A phenylalanine near the end of the target chain marked one end of this site, on a strand that a binder could pair with. The target was a Campylobacter 4'-phosphopantetheinyl transferase domain-containing protein, and its partner was a 75-residue minibinder. Every structure and binding effect described here was computed, not measured.

Target sequence: MPIKRGEIYLFIGFDAEKFSPKMLSRKERRKQKKYPNLVNSNSFKLSRYLKFKAKKRGKICLSHKENIAVLAISKEKIGVDVEELKQRNFDGVAKFCFNKKESEIYANAKDKMQKFYEIYTAKEAVIKAKNLAFSDLAGVGFDQMQRRYIIINNLFIICLAFKHSKDIIVKFL

Starting binder: MEEIVIKIKPLPDGGFELRGRLTSDDGVAEAVARVYNRRSRRRLAIVSANSSASPESLRRLLSLVLSIARALARR

Predicted complex (target, then binder):
Amino acid sequence: MPIKRGEIYLFIGFDAEKFSPKMLSRKERRKQKKYPNLVNSNSFKLSRYLKFKAKKRGKICLSHKENIAVLAISKEKIGVDVEELKQRNFDGVAKFCFNKKESEIYANAKDKMQKFYEIYTAKEAVIKAKNLAFSDLAGVGFDQMQRRYIIINNLFIICLAFKHSKDIIVKFL
Amino acid sequence: MEEIVIKIKPLPDGGFELRGRLTSDDGVAEAVARVYNRRSRRRLAIVSANSSASPESLRRLLSLVLSIARALARR
Repeated sequence: MPIKRGEIYLFIGFDAEKFSPKMLSRKERRKQKKYPNLVNSNSFKLSRYLKFKAKKRGKICLSHKENIAVLAISKEKIGVDVEELKQRNFDGVAKFCFNKKESEIYANAKDKMQKFYEIYTAKEAVIKAKNLAFSDLAGVGFDQMQRRYIIINNLFIICLAFKHSKDIIVKFL
Repeated sequence: MEEIVIKIKPLPDGGFELRGRLTSDDGVAEAVARVYNRRSRRRLAIVSANSSASPESLRRLLSLVLSIARALARR
């Protein structure tokens, strides 16, 4: 079924073992012959599996980590980012990546880990939705687009960035 | 084998309705949750939950629906 203008599809995958080589494109099979280790990563396998299974046409955005991949599809420009909710040097990253407003929000948060990832995933999603480069991260405000957060089992945070309010259809693959 | 779909619909008050469906070989589990927007606060309620499949299938679906709904409610 074609995607309606008021819809965002979000496909989520966790299991790289569902990938099979038949899911490779012709170009990817040629690349595999030249660089055989390229297709061995969980991130690549999950990403290819989601693209193969989604079978939806539209503007796409992909984000992945070792143990999760997410694919957003919409008729309109869409951004998506996924991160694992884990401890790290949040203050160090925020110092270089967050603007003044974002730094204040982060500094005043009761749950600094969740707030850090909310701001960070939103900035990444906005960058992708606007076709900007990672080097623009500090200059992009997390609130430049509408956002929707999806948190899975307190393990992963996903941010969707979009222009107009939409229904979100989440499918676990 | 197992298919899980969760639809998230924004509501006019700024809240959300989540409709989850888990389809498996043993049957179907369904759940509906709502996030209510009351000014600066959002609240979560389970509206319905039904299963012709195993109780574990319903618990798994509810866990996912609630995980997503709690994130929406903390906004």

The binder's first strand ran alongside target residues Lys166 to Phe172, while its helix lay against target residues Arg148 to Asn153. Each variant was made from the incumbent, the best design so far, and compared with it.

## Variant 1: I6N

I6N replaced the binder's first-strand Ile6, whose backbone was hydrogen-bonded to that of target Val170. Applied to this binder, the change was predicted to be highly detrimental to binding, and no reliable pose emerged. Asparagine has the same backbone groups but is polar and a poor strand former, so it probably undermined the pairing.

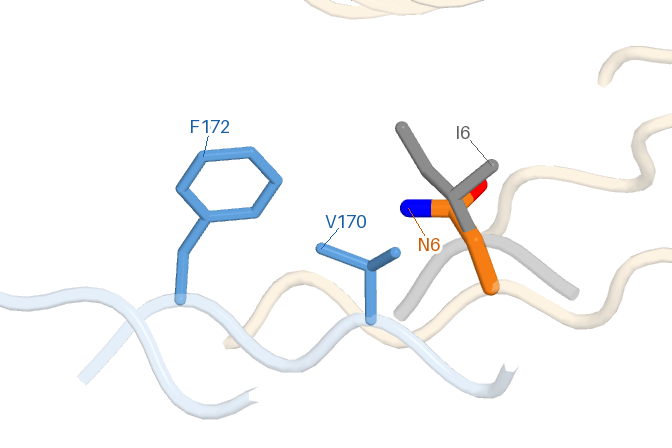
I6N is overlaid on the earlier pose, with the old side chain gray, the new one orange, and target Val170 and Phe172 blue. The close-ups each come from a single predicted structure, whose polar contacts are dashed; the discussion ignores those that don't recur across predictions.

## Variant 2: L72Q

L72Q altered a binder helix residue that only grazed target Arg148 and Tyr149. With this change, the target was expected to find the binder a looser partner. Gln72 hydrogen-bonded to the Tyr149 backbone, the pose shifted, and binder Ala71 met target Ile150. The new bond may not have repaid the cost of drawing an amide out of water.

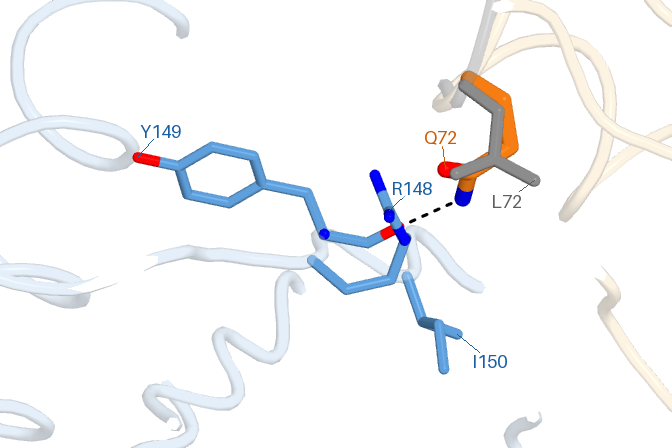
L72Q is shown with target Arg148, Tyr149 and Ile150.

## Variant 3: I8R

I8R put a long, charged side chain in place of the binder's strand residue Ile8, which rested against target Ile150 and paired with the backbone of target Ile168. The complex was predicted to be far less stable, and the binder could not be placed with confidence. Burying a charge among isoleucines was the likely problem.

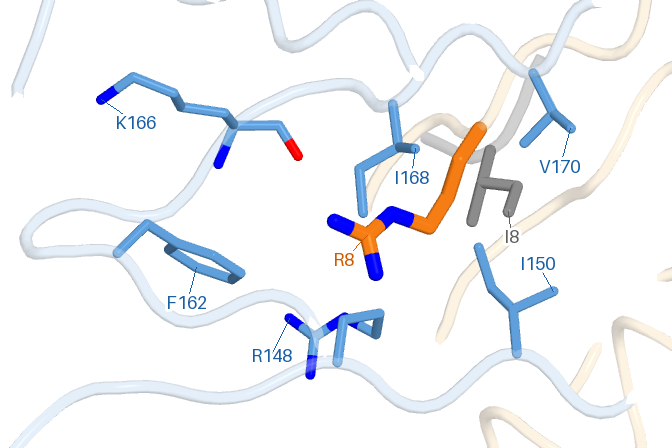
I8R is overlaid on the earlier pose near target Arg148, Ile150, Lys166 and Ile168.

## Variant 4: I8N

I8N gave the same binder position, beside target Ile150 and Ile168, a small neutral amide. In the model, the change seemed to hurt badly, leaving no convincing pose. Excess length and charge could not explain this, which suggested that the hydrophobic, strand-favoring isoleucine itself mattered.

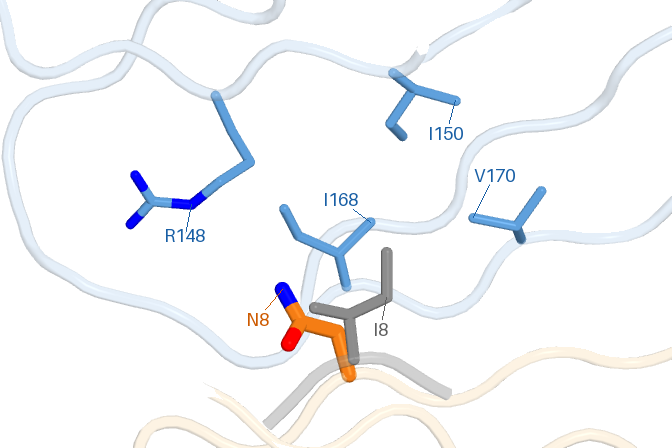
I8N is overlaid on the earlier pose near target Ile150, Ile168 and Val170.

## Variant 5: S67Y

S67Y enlarged the binder's helix residue Ser67, which hydrogen-bonded to the backbone of target Ile151 and Asn153. Set against the incumbent, the variant's predicted binding was far inferior, with no dependable placement. Tyrosine carries its hydroxyl beyond a bulky ring, which probably could not fit so close to the target backbone.

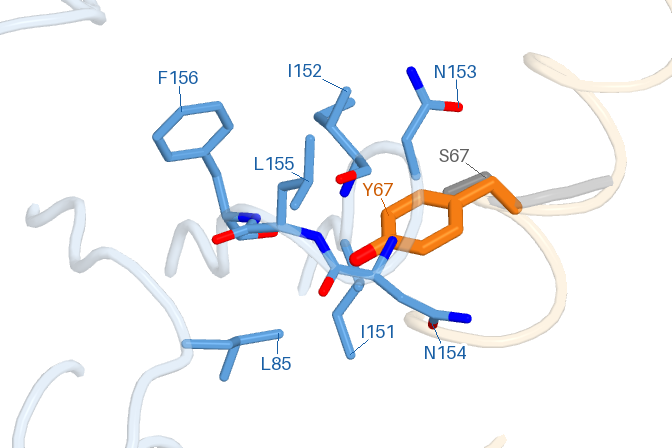
S67Y is overlaid on the earlier pose near target Ile151, Ile152 and Asn153.

## Variant 6: I8K

I8K exchanged binder Ile8, the neighbor of target Ile150 and Ile168, for lysine. Taken on its own, it appeared to strongly disfavor modelled binding, and the pose became uncertain. A flexible chain with a charged tip was presumably no substitute for a compact, branched hydrocarbon.

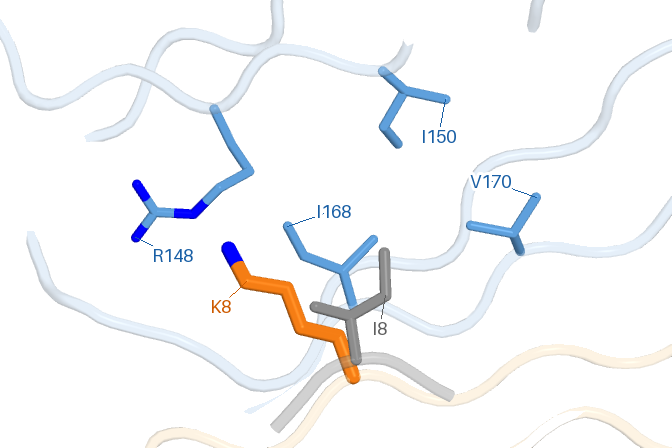
I8K is overlaid on the earlier pose near target Arg148, Ile150 and Ile168.

## Variant 7: K9R

K9R changed the binder's strand residue Lys9, which made only glancing contact with target Asp167. It was predicted to be beneficial for binding, and this variant became the incumbent. The pose shifted and Arg9 settled against Asp167. Arginine's broad, positive end group may have suited this acidic neighbor better, although no salt bridge was seen.

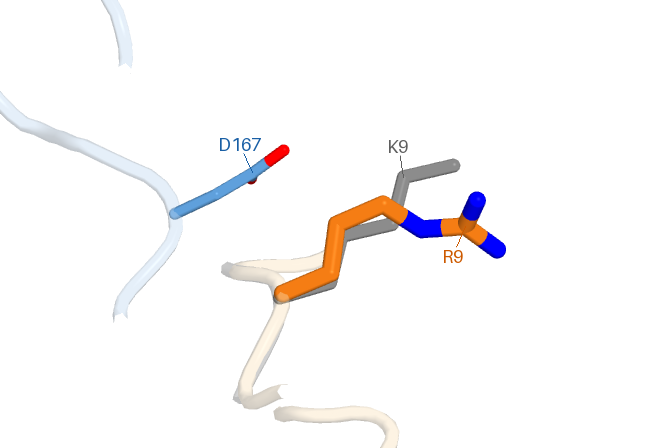
K9R is shown with target Asp167.

## Variant 8: P10Q

P10Q replaced the next strand residue, binder Pro10, which leaned on target Lys166. The target was expected to find this an essentially unchanged partner, so proline stayed. Gln10 formed a hydrogen bond to target Ser165 and a backbone hydrogen bond with target Asp167. These polar gains perhaps just balanced the loss of proline's packing and rigidity.

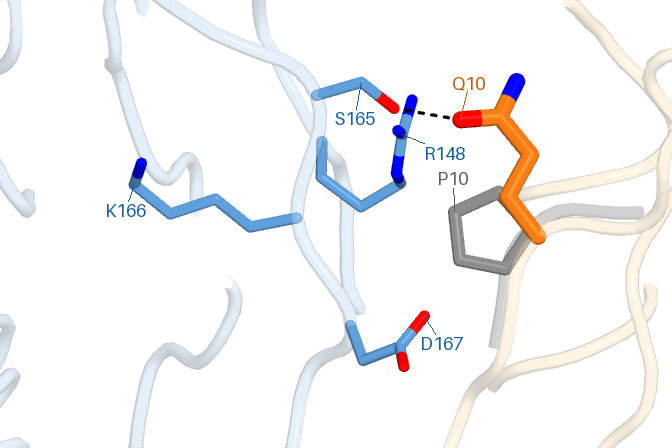
P10Q is shown with target Ser165, Lys166 and Asp167.

## Variant 9: R74K

R74K shortened Arg74, which lay in the binder's tail after the helix and touched target Gln114. With lysine there, the complex was predicted to be less stable. Lys74 held no lasting contact and the pose moved, costing binder Ile8, Pro10 and Leu72 their packing against target Ile168, Lys166 and Arg148, respectively. Since the charge was preserved, arginine's shape or reach probably helped to seat the binder.

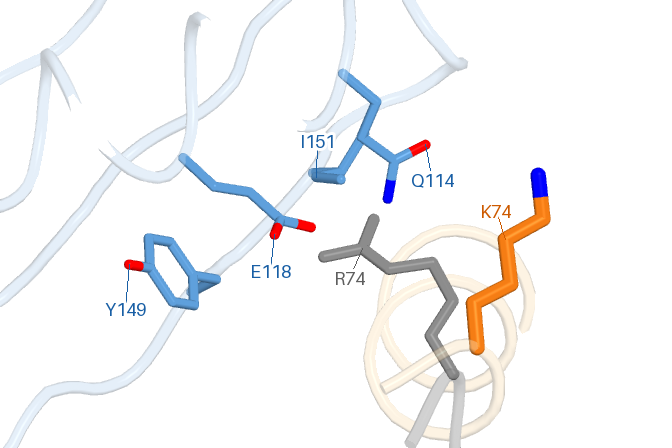
R74K is shown with target Gln114, Glu118, Tyr149 and Ile151.

## Variant 10: I6N

I6N was now made in the Arg9 incumbent, where binder Ile6 paired with target Val170 and also pressed against target Phe172. The change seemed to hurt predicted binding severely, again giving no trustworthy pose. Arg9 apparently could not compensate for a polar residue at this point in the strand.

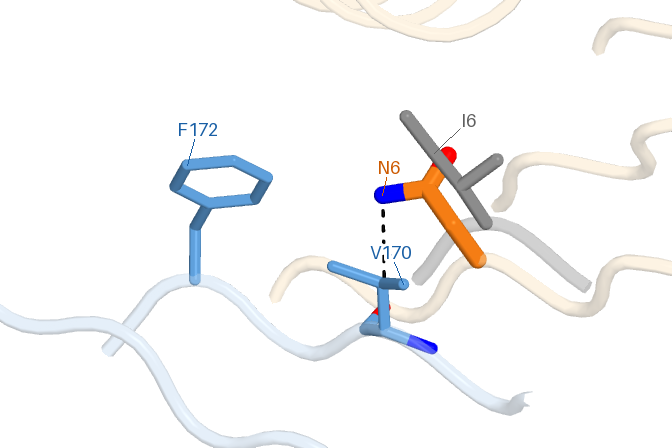
I6N is shown with target Val170 and Phe172.

## Variant 11: I8W

I8W introduced a large aromatic ring at binder Ile8, which now both paired with and nestled against target Ile168. Computed binding was far inferior to the incumbent's, and no well-defined complex formed. Together with the arginine, asparagine and lysine results, this implied that position 8 needed a modest size as well as hydrophobicity.

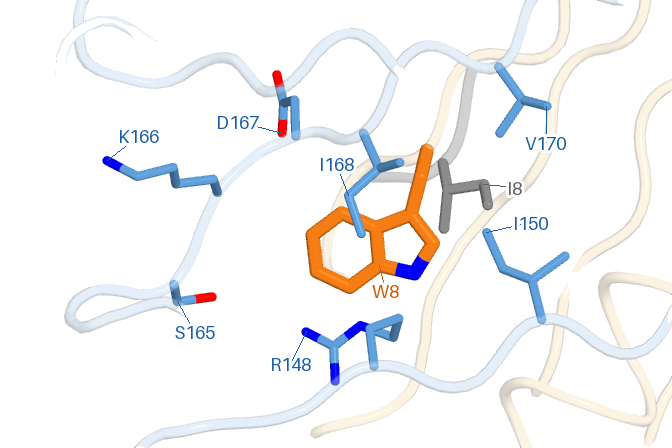
I8W is overlaid on the earlier pose near target Arg148, Ile150, Ile168 and Val170.

## Variant 12: I6F

I6F placed phenylalanine at binder Ile6, next to target Val170 and Phe172. By itself, it appeared to greatly disfavor binding in the model. Phe6 kept the backbone bond and touched both residues, and binder Ala71 reached target Ile150. However, helix residues Leu64 and Ile68 of the binder lost their respective contacts with target Phe172 and Ile150. The ring probably gained local packing at the helix's expense.

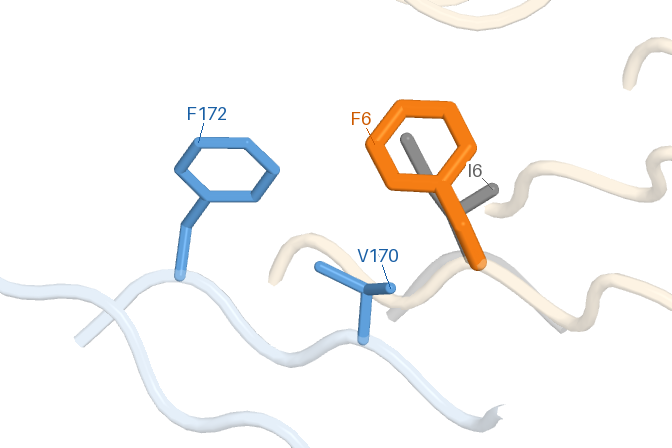
I6F is shown with target Val170 and Phe172.

## Variant 13: R75K

R75K altered the binder's terminal Arg75, which formed a salt bridge with target Glu118 but sat near the like charge of target Lys115. The change was predicted to be roughly neutral for binding and was not kept. Lys75 had no persistent target contact. The lost bridge may have been worth little because nearby repulsion offset it.

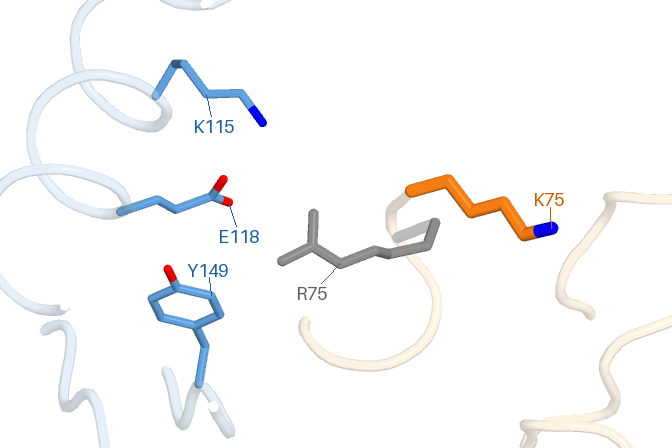
R75K is shown with target Lys115, Glu118 and Tyr149.

## Variant 14: S67Y

S67Y was applied to the Arg9 incumbent, whose Ser67 still bonded to the backbone of target Ile151 and Asn153. The target was expected to find this a much looser partner. As before, no credible pose resulted, consistent with too little room for a ring.

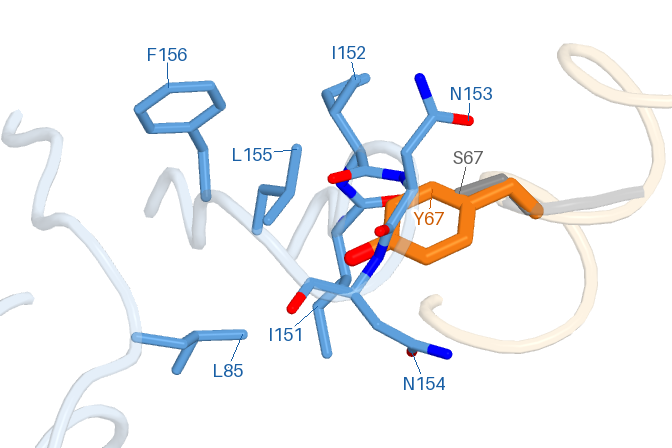
S67Y is overlaid on the earlier pose near target Ile151, Ile152, Asn153 and Phe156.

## Variant 15: A71S

A71S added a hydroxyl to the binder's helix residue Ala71, which sat against target Ile151. Once the binder acquired it, the complex was predicted to be far more stable, and the change was kept. Ser71 hydrogen-bonded to the backbone of target Tyr149 and Ile151 while fitting against Ile150 and Ile151. Serine was probably small enough to satisfy these backbone groups without pushing the helix away.

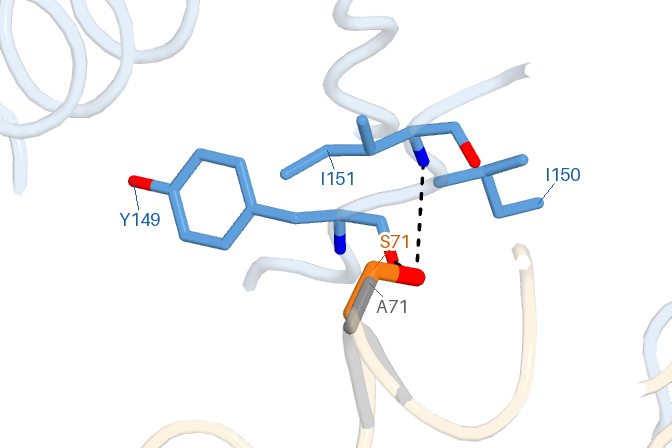
A71S is shown with target Tyr149, Ile150 and Ile151.

## What the target wanted

The best design overall was K9R+A71S, with a confidently modelled interface and predicted binding far better than the starting binder's.

Final binder: MEEIVIKIRPLPDGGFELRGRLTSDDGVAEAVARVYNRRSRRRLAIVSANSSASPESLRRLLSLVLSIARSLARR

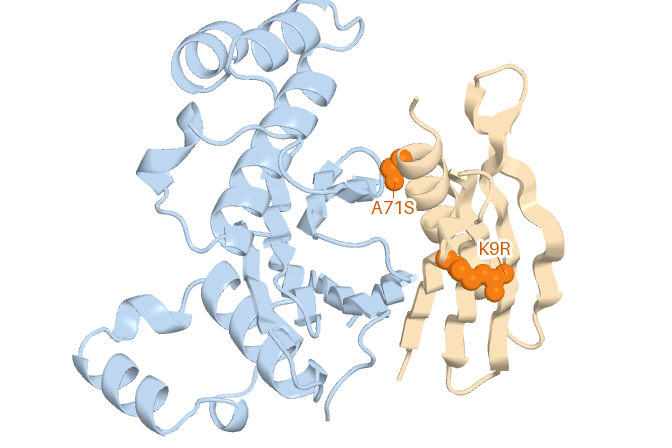
The whole final complex is shown with the target pale blue, the binder pale orange and the K9R+A71S side chains as orange spheres.

The predictions favored a binder strand whose Ile4, Ile6 and Ile8 paired with the backbone of target Phe172, Val170 and Ile168. At positions 6 and 8, isoleucine far outperformed every replacement tried, whether polar or aromatic. Arginine was preferred to lysine at binder positions 9 and 74, beside target Asp167 and Gln114, while positions 10 and 75 each tolerated the one change tested.

On the binder's helix, the predictions favored small hydroxyl side chains at 67 and 71, bonding to the target backbone between Tyr149 and Asn153. Binder Leu64 and Ile68, never varied, supplied hydrophobic contact with target Phe172, Ile150 and Ile152. The changes to avoid were bulky rings at binder positions 6, 8 and 67, asparagine at 6 or 8, positive charge at 8, and glutamine in place of Leu72.